# Antibody Fv mutations against a Streptosporangiales phospholipase

The target was a phospholipase from Streptosporangiales, possibly a single domain of it: MTEPATDASGPGTVVMELGPDVGALVLYTPADLDGAEIEISNDDHPGGQRTHSRVRPRHLPGATSYAAVYPGLPAGRYTIWRDRGTPAATVAVAGGRVTSCRWPE

The starting Fv, numbered sequentially along each chain, was: VH: QVQLVQSGAEVKKPGSSVKVSCKASGYSIETYHTHWVRQAPGQGLEWIGVIMLHFELLAYNQKFKGRATITADKSTSTAYMELSSLRSEDTAVYYCARAYSTRSFDDEDFDVWGQGTLVTVSS VL: QIQLTQSPSSLSASVGDRVTITCSASSSIDNIYWYQQKPGKAPKAWIYKTSNLESGVPSRFSGSGSGTDYTLTISSLQPEDFATYYCQQTYQLQHTFGGGTKVEIK

Co-folded model of the target and the binder:
Amino acid sequence: MTEPATDASGPGTVVMELGPDVGALVLYTPADLDGAEIEISNDDHPGGQRTHSRVRPRHLPGATSYAAVYPGLPAGRYTIWRDRGTPAATVAVAGGRVTSCRWPE
Amino acid sequence: QVQLVQSGAEVKKPGSSVKVSCKASGYSIETYHTHWVRQAPGQGLEWIGVIMLHFELLAYNQKFKGRATITADKSTSTAYMELSSLRSEDTAVYYCARAYSTRSFDDEDFDVWGQGTLVTVSS
Amino acid sequence: QIQLTQSPSSLSASVGDRVTITCSASSSIDNIYWYQQKPGKAPKAWIYKTSNLESGVPSRFSGSGSGTDYTLTISSLQPEDFATYYCQQTYQLQHTFGGGTKVEIK
């Protein structure tokens, strides 16, 4: 019964871990990336598995934005990938914080 | 008028659970972050956690992880906080509060507060 | 997590006095937030982003600071300023509050 409690507000709601070495990233994108799966990788583990998230509409006061959310990231520098081999940006994720950044262009 | 209205006071026995409601009017709960804070009698403010509906994220103060459950019903614009395995030290006024910031997580003053819900835990 | 230490924990001053409340963070933060709470009432947002007064807050209140050291100042204390003042950091998602400063009017 442990997993349904973390999803109490509906499908897809994630309990993020709060700690000095774990953070989250919110990547804002243009609307034309709605539904795209965007991969990121930890620069300290370049050969490791990439983490991915899907861009979804986010309903903010006064506007709809588009963003992918990456919860539970080890603190460090991340490369945001345009495709399998093309970097788009880098961002530092700090522990205990939610870092925001924008898709370049 | 923007406001948060909470459910009424509760008296509970140790080991039981309480669920406090917080109804937002004048705005959609989906569009702002909702925080929960408590204040024991004669004490300061203690953050419990947050629900960030538009990012589909929840976070809890580690002290309450495993006991606190924050939920929301978007259709009624109502947030809930449930605290289980109650002890006498959980006696406090429980507040919900809206964070002002809409785009930033490091600029989150609580600009609207509920009136508070007194929860008394006694045998 | 970031600890906030408020000083003093309480003070008593006369109408018209200048009052200064300090809030020190255990590590550098970007801003501090201040709340006023009167007995039996919910806290009210008072000063946001270190120095900005919330709507309806009298101009005798001011805030300042940076890094780890922040202050709230009342330039000329009034009877209605009797309250407890709390500082808050939101730099980390696990928000913390200072222990509060109770202001009493002589």

All structures and outcomes described here were predicted computationally, and none was measured in an experiment.

## Round 1: VH arginine 103 to valine

VH Arg103, in CDR-H3, only grazed target Tyr28, Leu60 and Ser100. Valine was expected to leave affinity about the same, so the starting design remained the current lead. Val103 rested against target Leu60, while VH Phe55 lost its packing on target Arg58, so the gain and loss may have cancelled.

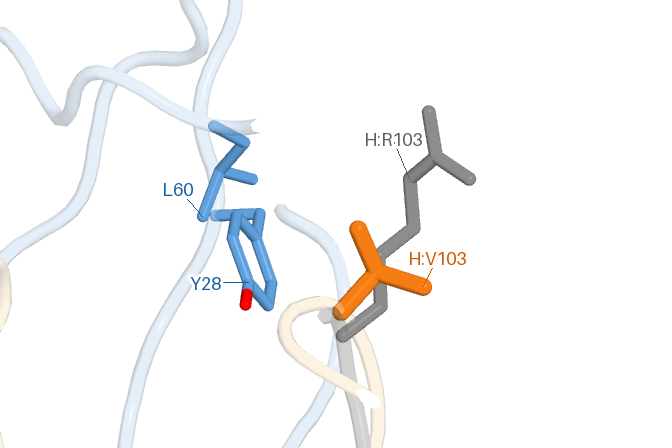
VH arginine 103 to valine, with the old side chain gray, the new one orange, and target Tyr28 and Leu60 blue. These views use one predicted model apiece and draw its polar contacts as dashes; the text follows the consensus of the predictions, so the two can differ.

## Round 2: VH glutamate 56 to histidine

VH Glu56, in CDR-H2, formed salt bridges with target Arg56 and Arg58, and its backbone hydrogen-bonded to that of target Val14. Histidine was expected to reduce affinity sharply and was dropped. The mutant could not be placed reliably on the target, but a mostly neutral ring was probably a poor substitute for a carboxylate beside arginines.

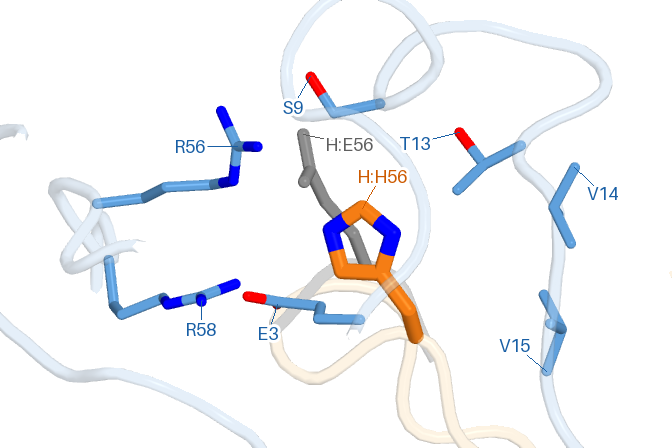
VH glutamate 56 to histidine, with target Val14, Arg56 and Arg58.

## Round 3: VH tyrosine 32 to asparagine

VH Tyr32, in CDR-H1, lay against target Pro61. Little change in affinity was expected from asparagine, and tyrosine stayed. Asn32 made no lasting target contact, and the backbone of VH Ala72 lost its hydrogen bond to target Ser9. Neither interaction seemed to contribute much.

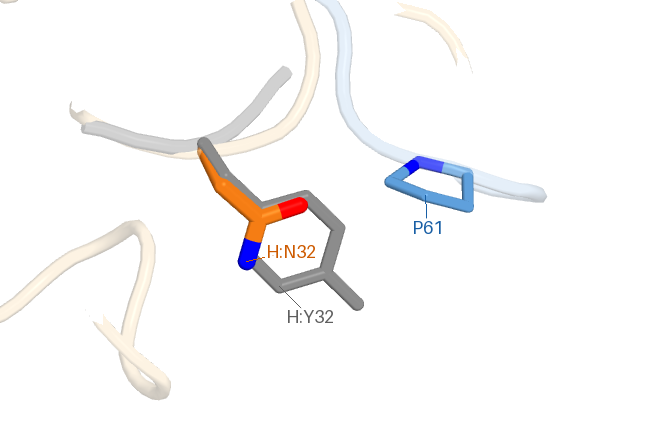
VH tyrosine 32 to asparagine, with target Pro61.

## Round 4: VH glutamate 56 to arginine

This mutation reversed the charge that paired with target Arg56 and Arg58. It was expected to reduce affinity greatly, so glutamate stayed. No dependable binding geometry emerged. Arginine presumably removed the salt bridges and added repulsion, and together with the histidine result this suggested a need for negative charge here.

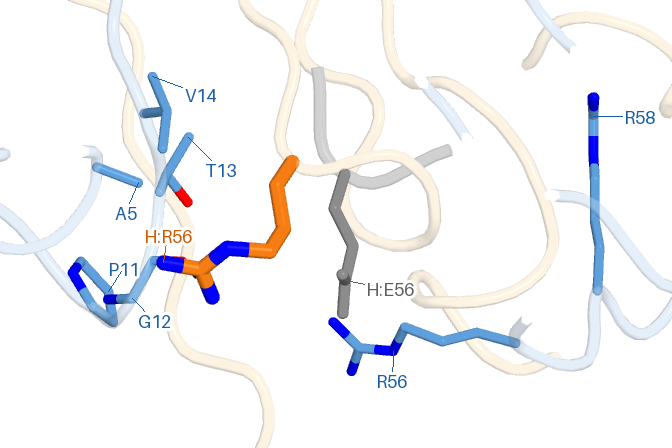
VH glutamate 56 to arginine, with target Thr13, Val14, Arg56 and Arg58.

## Round 5: VH aspartate 106 to asparagine

VH Asp106, in CDR-H3, made a salt bridge with target Arg97. Its neutral counterpart was expected to enhance affinity, and this variant became the current lead.

Asn106 packed against target Arg97 and hydrogen-bonded to the backbone of target Val98, while VH Asp107 took over the salt bridge. VH Arg103 gained a hydrogen bond to target Ser65, and VH Phe55 lost contact with target Val69. Unlike a carboxylate, an amide can donate hydrogen bonds, which may have let the loop engage the target's backbone while a neighbour supplied the charge.

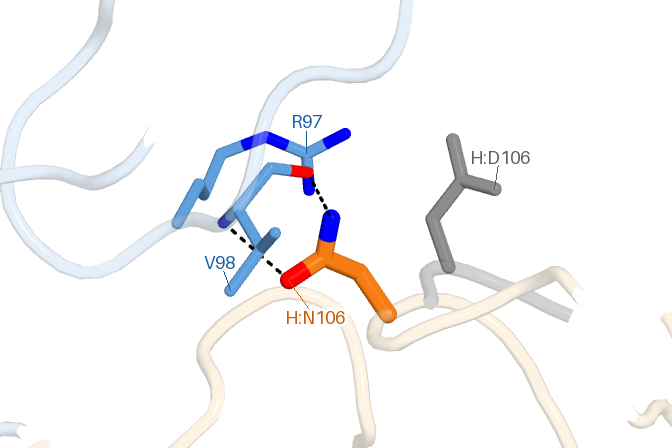
VH aspartate 106 to asparagine, with target Arg97 and Val98.

## Round 6: VH glutamate 108 to alanine

VH Glu108, also in CDR-H3, had no consistent partner on the target. Alanine was expected to enhance affinity and joined Asn106 in the current lead.

Ala108 had no consistent partner either. Elsewhere, VH Met52 gained packing on target Met16 and VH Asn106 on target Val98, while the salt bridge from VH Asp107 to target Arg97 disappeared. The benefit was probably indirect, perhaps because removing a charge from this acidic loop let it settle differently.

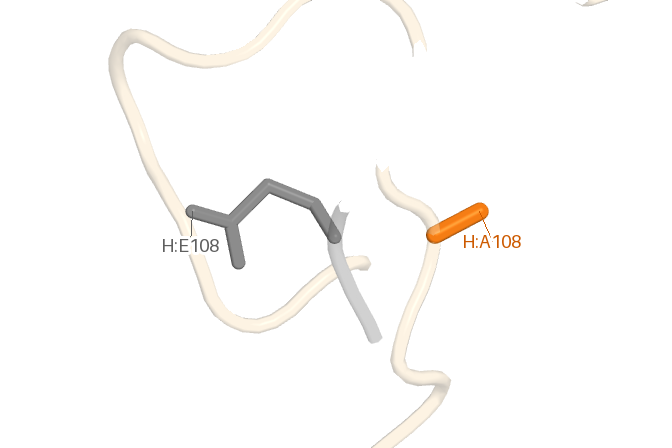
VH glutamate 108 to alanine, with no target residue near enough to be drawn.

## Round 7: VH threonine 31 to phenylalanine

VH Thr31, in CDR-H1, touched target Pro61. With phenylalanine, affinity was expected to hold steady, so threonine was retained. The ring spread across target His59, Leu60 and Pro61, and VH Leu58 picked up target Asp7. These added contacts did not explain the flat result.

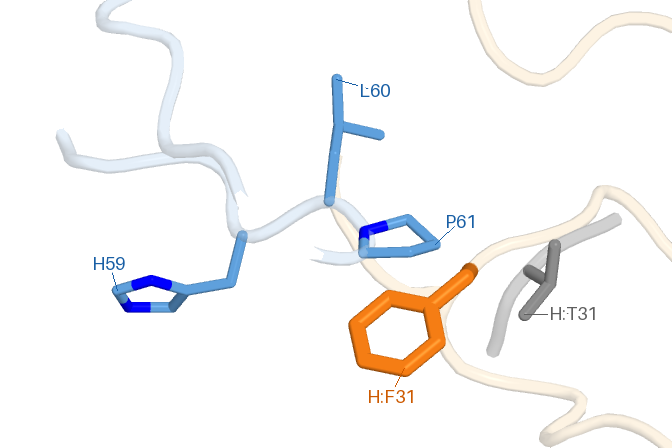
VH threonine 31 to phenylalanine, with target His59, Leu60 and Pro61.

## Round 8: VH histidine 54 to asparagine

VH His54, in CDR-H2, hydrogen-bonded to the backbone of target His59 and leaned on both that residue and target Leu60. The mutation was expected to enhance affinity and was carried forward with Asn106 and Ala108.

Asn54 kept the hydrogen bond but gave up the packing. VH Thr31 now reached target His59 and Leu60, and the backbone of VH Arg103 hydrogen-bonded to target Tyr28. The smaller side chain may have allowed the neighbouring loops to fit more closely.

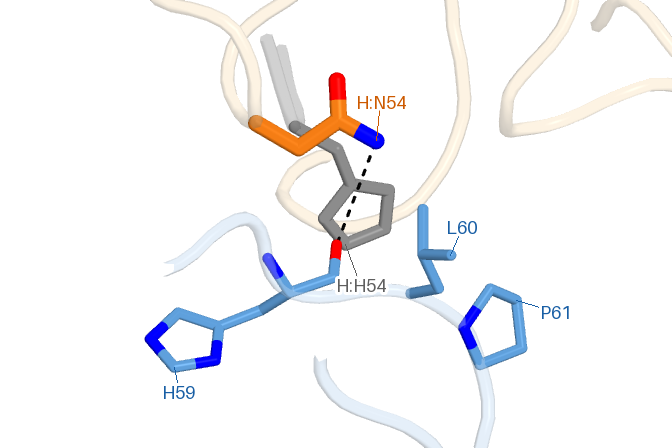
VH histidine 54 to asparagine, with target His59, Leu60 and Pro61.

## Round 9: VH leucine 57 to phenylalanine

VH Leu57, in CDR-H2, sat against target Met16 and Val69. Phenylalanine was expected to reduce affinity substantially and was discarded. It touched the same residues, so the contacts alone did not account for the loss. A larger, flat ring may have fitted this hydrophobic spot less well than branched leucine.

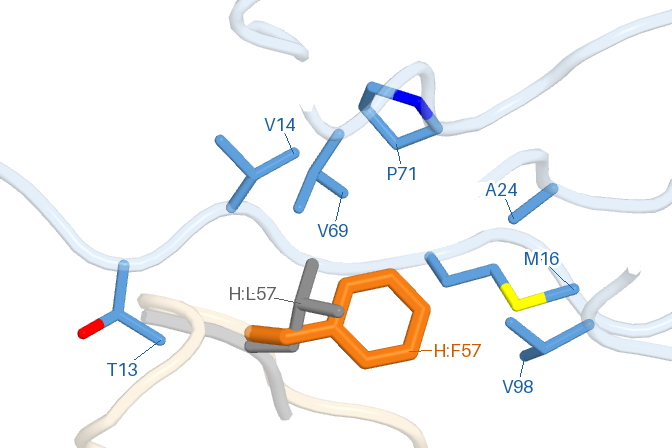
VH leucine 57 to phenylalanine, with target Val14, Met16, Val69 and Pro71.

## Round 10: VH arginine 103 to glutamate

In the current lead, VH Arg103 touched target Leu60 and hydrogen-bonded through its backbone to target Tyr28. Reversing its charge was expected to make little difference to affinity, and arginine stayed. Glu103 packed against both residues and hydrogen-bonded to target Ser65. Since valine had also been tolerated, charge appeared unimportant here.

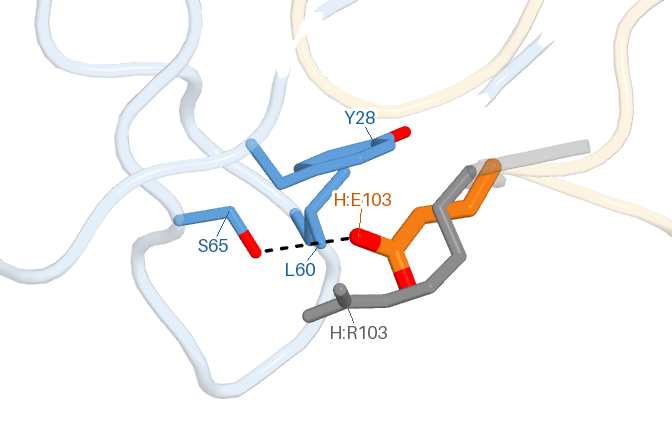
VH arginine 103 to glutamate, with target Tyr28, Leu60 and Ser65.

## Round 11: VH asparagine 54 to threonine

VH Asn54 held a hydrogen bond to the backbone of target His59. Threonine was expected to give similar affinity, leaving the current lead in place. It preserved that bond, packed against target Arg58 and hydrogen-bonded to it through its own backbone. VH Phe55 regained target Val69, while VH Thr102 lost target Pro61. Either small polar residue seemed able to serve at this position.

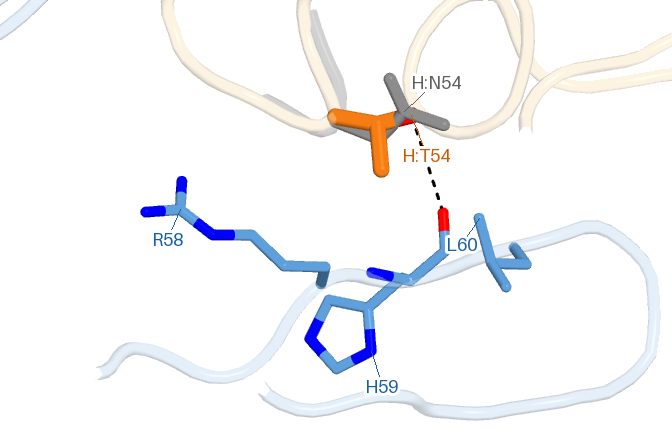
VH asparagine 54 to threonine, with target Arg58, His59 and Leu60.

## Round 12: VH threonine 102 to asparagine

VH Thr102, in CDR-H3, rested on target Pro61. No appreciable shift in affinity was expected from asparagine, which was not adopted. Asn102 maintained the contact, and VH Phe55 gained one with target Leu60. The amide found no hydrogen-bond partner on the target, which may explain why it offered no advantage.

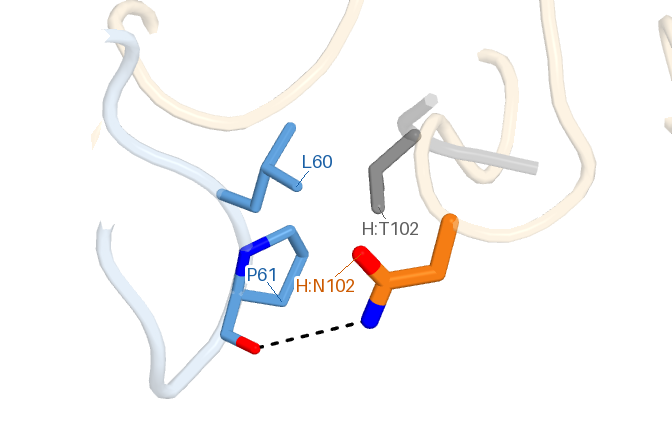
VH threonine 102 to asparagine, with target Leu60 and Pro61.

## Round 13: VL glutamine 92 to arginine

VL Gln92, in CDR-L3, lightly brushed target Gly95, Gly96 and Arg97. Expected affinity was essentially unchanged with arginine, so glutamine stayed. Arg92 hydrogen-bonded to the backbone of target Gly95 and lay against target Gly96. The cost of holding a long, positive side chain near target Arg97 may have offset those gains.

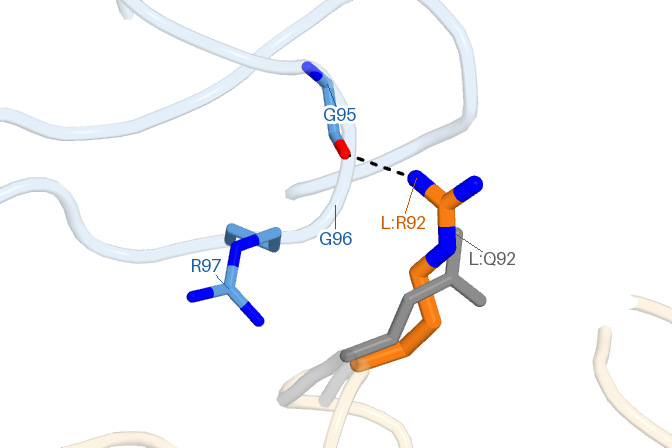
VL glutamine 92 to arginine, with target Gly95, Gly96 and Arg97.

## Round 14: VH asparagine 106 to tryptophan

VH Asn106 hydrogen-bonded to the backbone of target Val98. Tryptophan was expected to reduce affinity and was set aside. It packed against target Val98 without that bond, and VH Arg103 lost its contacts with target Tyr28 and Leu60. The bulky ring probably disturbed the loop. Aspartate had also lacked the bond, which supported its importance.

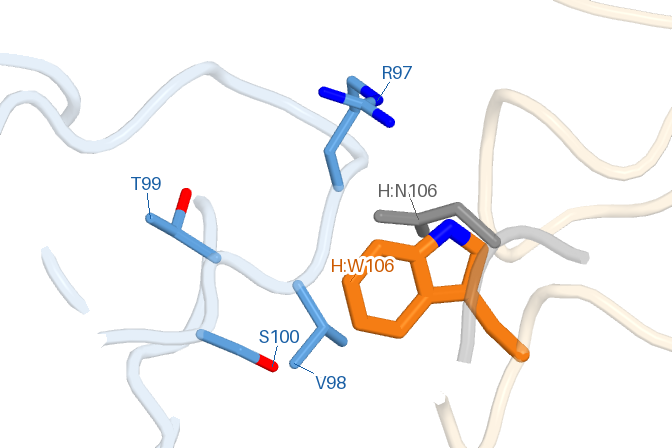
VH asparagine 106 to tryptophan, with target Arg97, Val98, Thr99 and Ser100.

## Round 15: VH threonine 102 to serine

This mutation removed a methyl group from VH Thr102, which touched target Pro61. Affinity was expected to remain comparable, and the current lead stood. Ser102 left the proline and only skimmed target Leu60, suggesting that the original contact was dispensable.

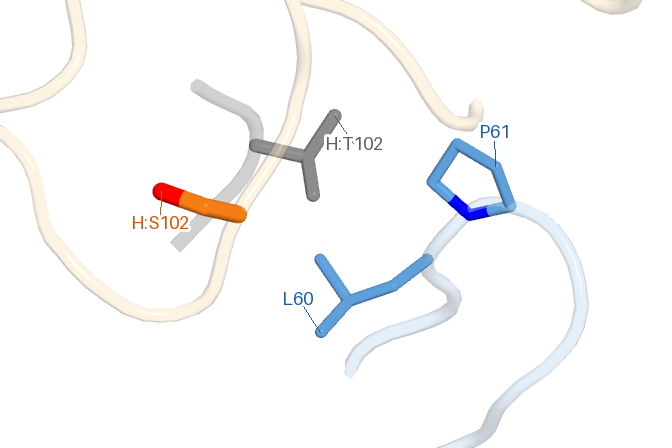
VH threonine 102 to serine, with target Leu60 and Pro61.

## Round 16: VH leucine 57 to threonine

VH Leu57 spanned target Met16 and Val69. The switch to threonine was expected to reduce affinity, so leucine remained. Thr57 reached only target Met16 and was probably too short and polar to cover the patch. Alongside the phenylalanine result, this pointed to a narrow preference in size and shape.

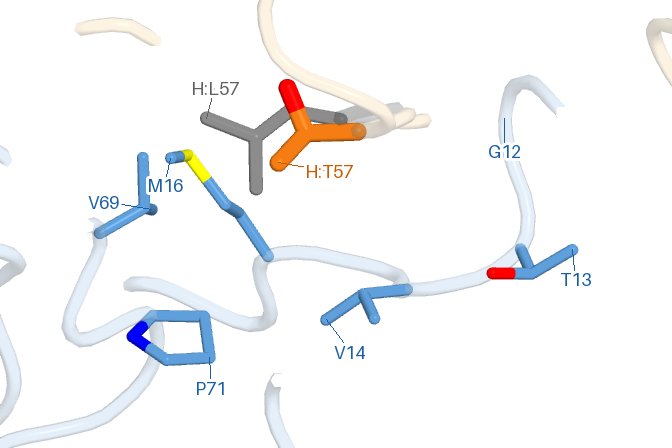
VH leucine 57 to threonine, with target Val14, Met16, Val69 and Pro71.

## The final design

The best design overall was: VH: QVQLVQSGAEVKKPGSSVKVSCKASGYSIETYHTHWVRQAPGQGLEWIGVIMLNFELLAYNQKFKGRATITADKSTSTAYMELSSLRSEDTAVYYCARAYSTRSFNDADFDVWGQGTLVTVSS VL: QIQLTQSPSSLSASVGDRVTITCSASSSIDNIYWYQQKPGKAPKAWIYKTSNLESGVPSRFSGSGSGTDYTLTISSLQPEDFATYYCQQTYQLQHTFGGGTKVEIK

It carried three VH mutations: histidine 54 to asparagine, aspartate 106 to asparagine and glutamate 108 to alanine. Together they were expected to enhance affinity greatly over the start, and the interface was modelled with confidence.

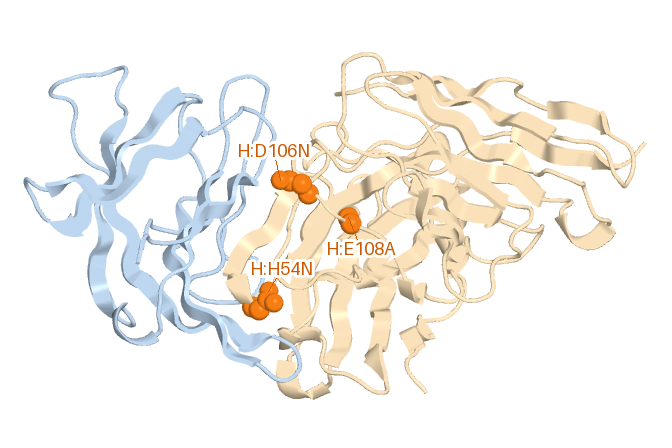
The final complex, with the target pale blue, the binder pale orange and the side chains that differ from the start as orange spheres.

## What this target wanted from a binder

The predictions favored a CDR-H2 whose backbone paired with target Val14 and Met16 through VH Glu56 and Leu58. The most sensitive positions tested lay there: VH 56 preferred glutamate facing target Arg58, and VH 57 preferred leucine against target Met16 and Val69. They also favored polar side chains that reached the target's backbone, namely asparagine or threonine at VH 54 and asparagine at VH 106, along with alanine over glutamate at VH 108.

Hydrophobic packing came from VH Phe55 and Phe105 around target Val26, VL Tyr91 on target Arg97, and VL Leu93 on target Met16 and Leu18, although these positions were never varied. The mutations tried at VH 31, 32, 102 and 103 and at VL 92 made little predicted difference, even when they added contacts. The changes to avoid, by these predictions, were losing the acid at VH 56, placing an aromatic or short polar residue at VH 57, and putting a bulky ring at VH 106.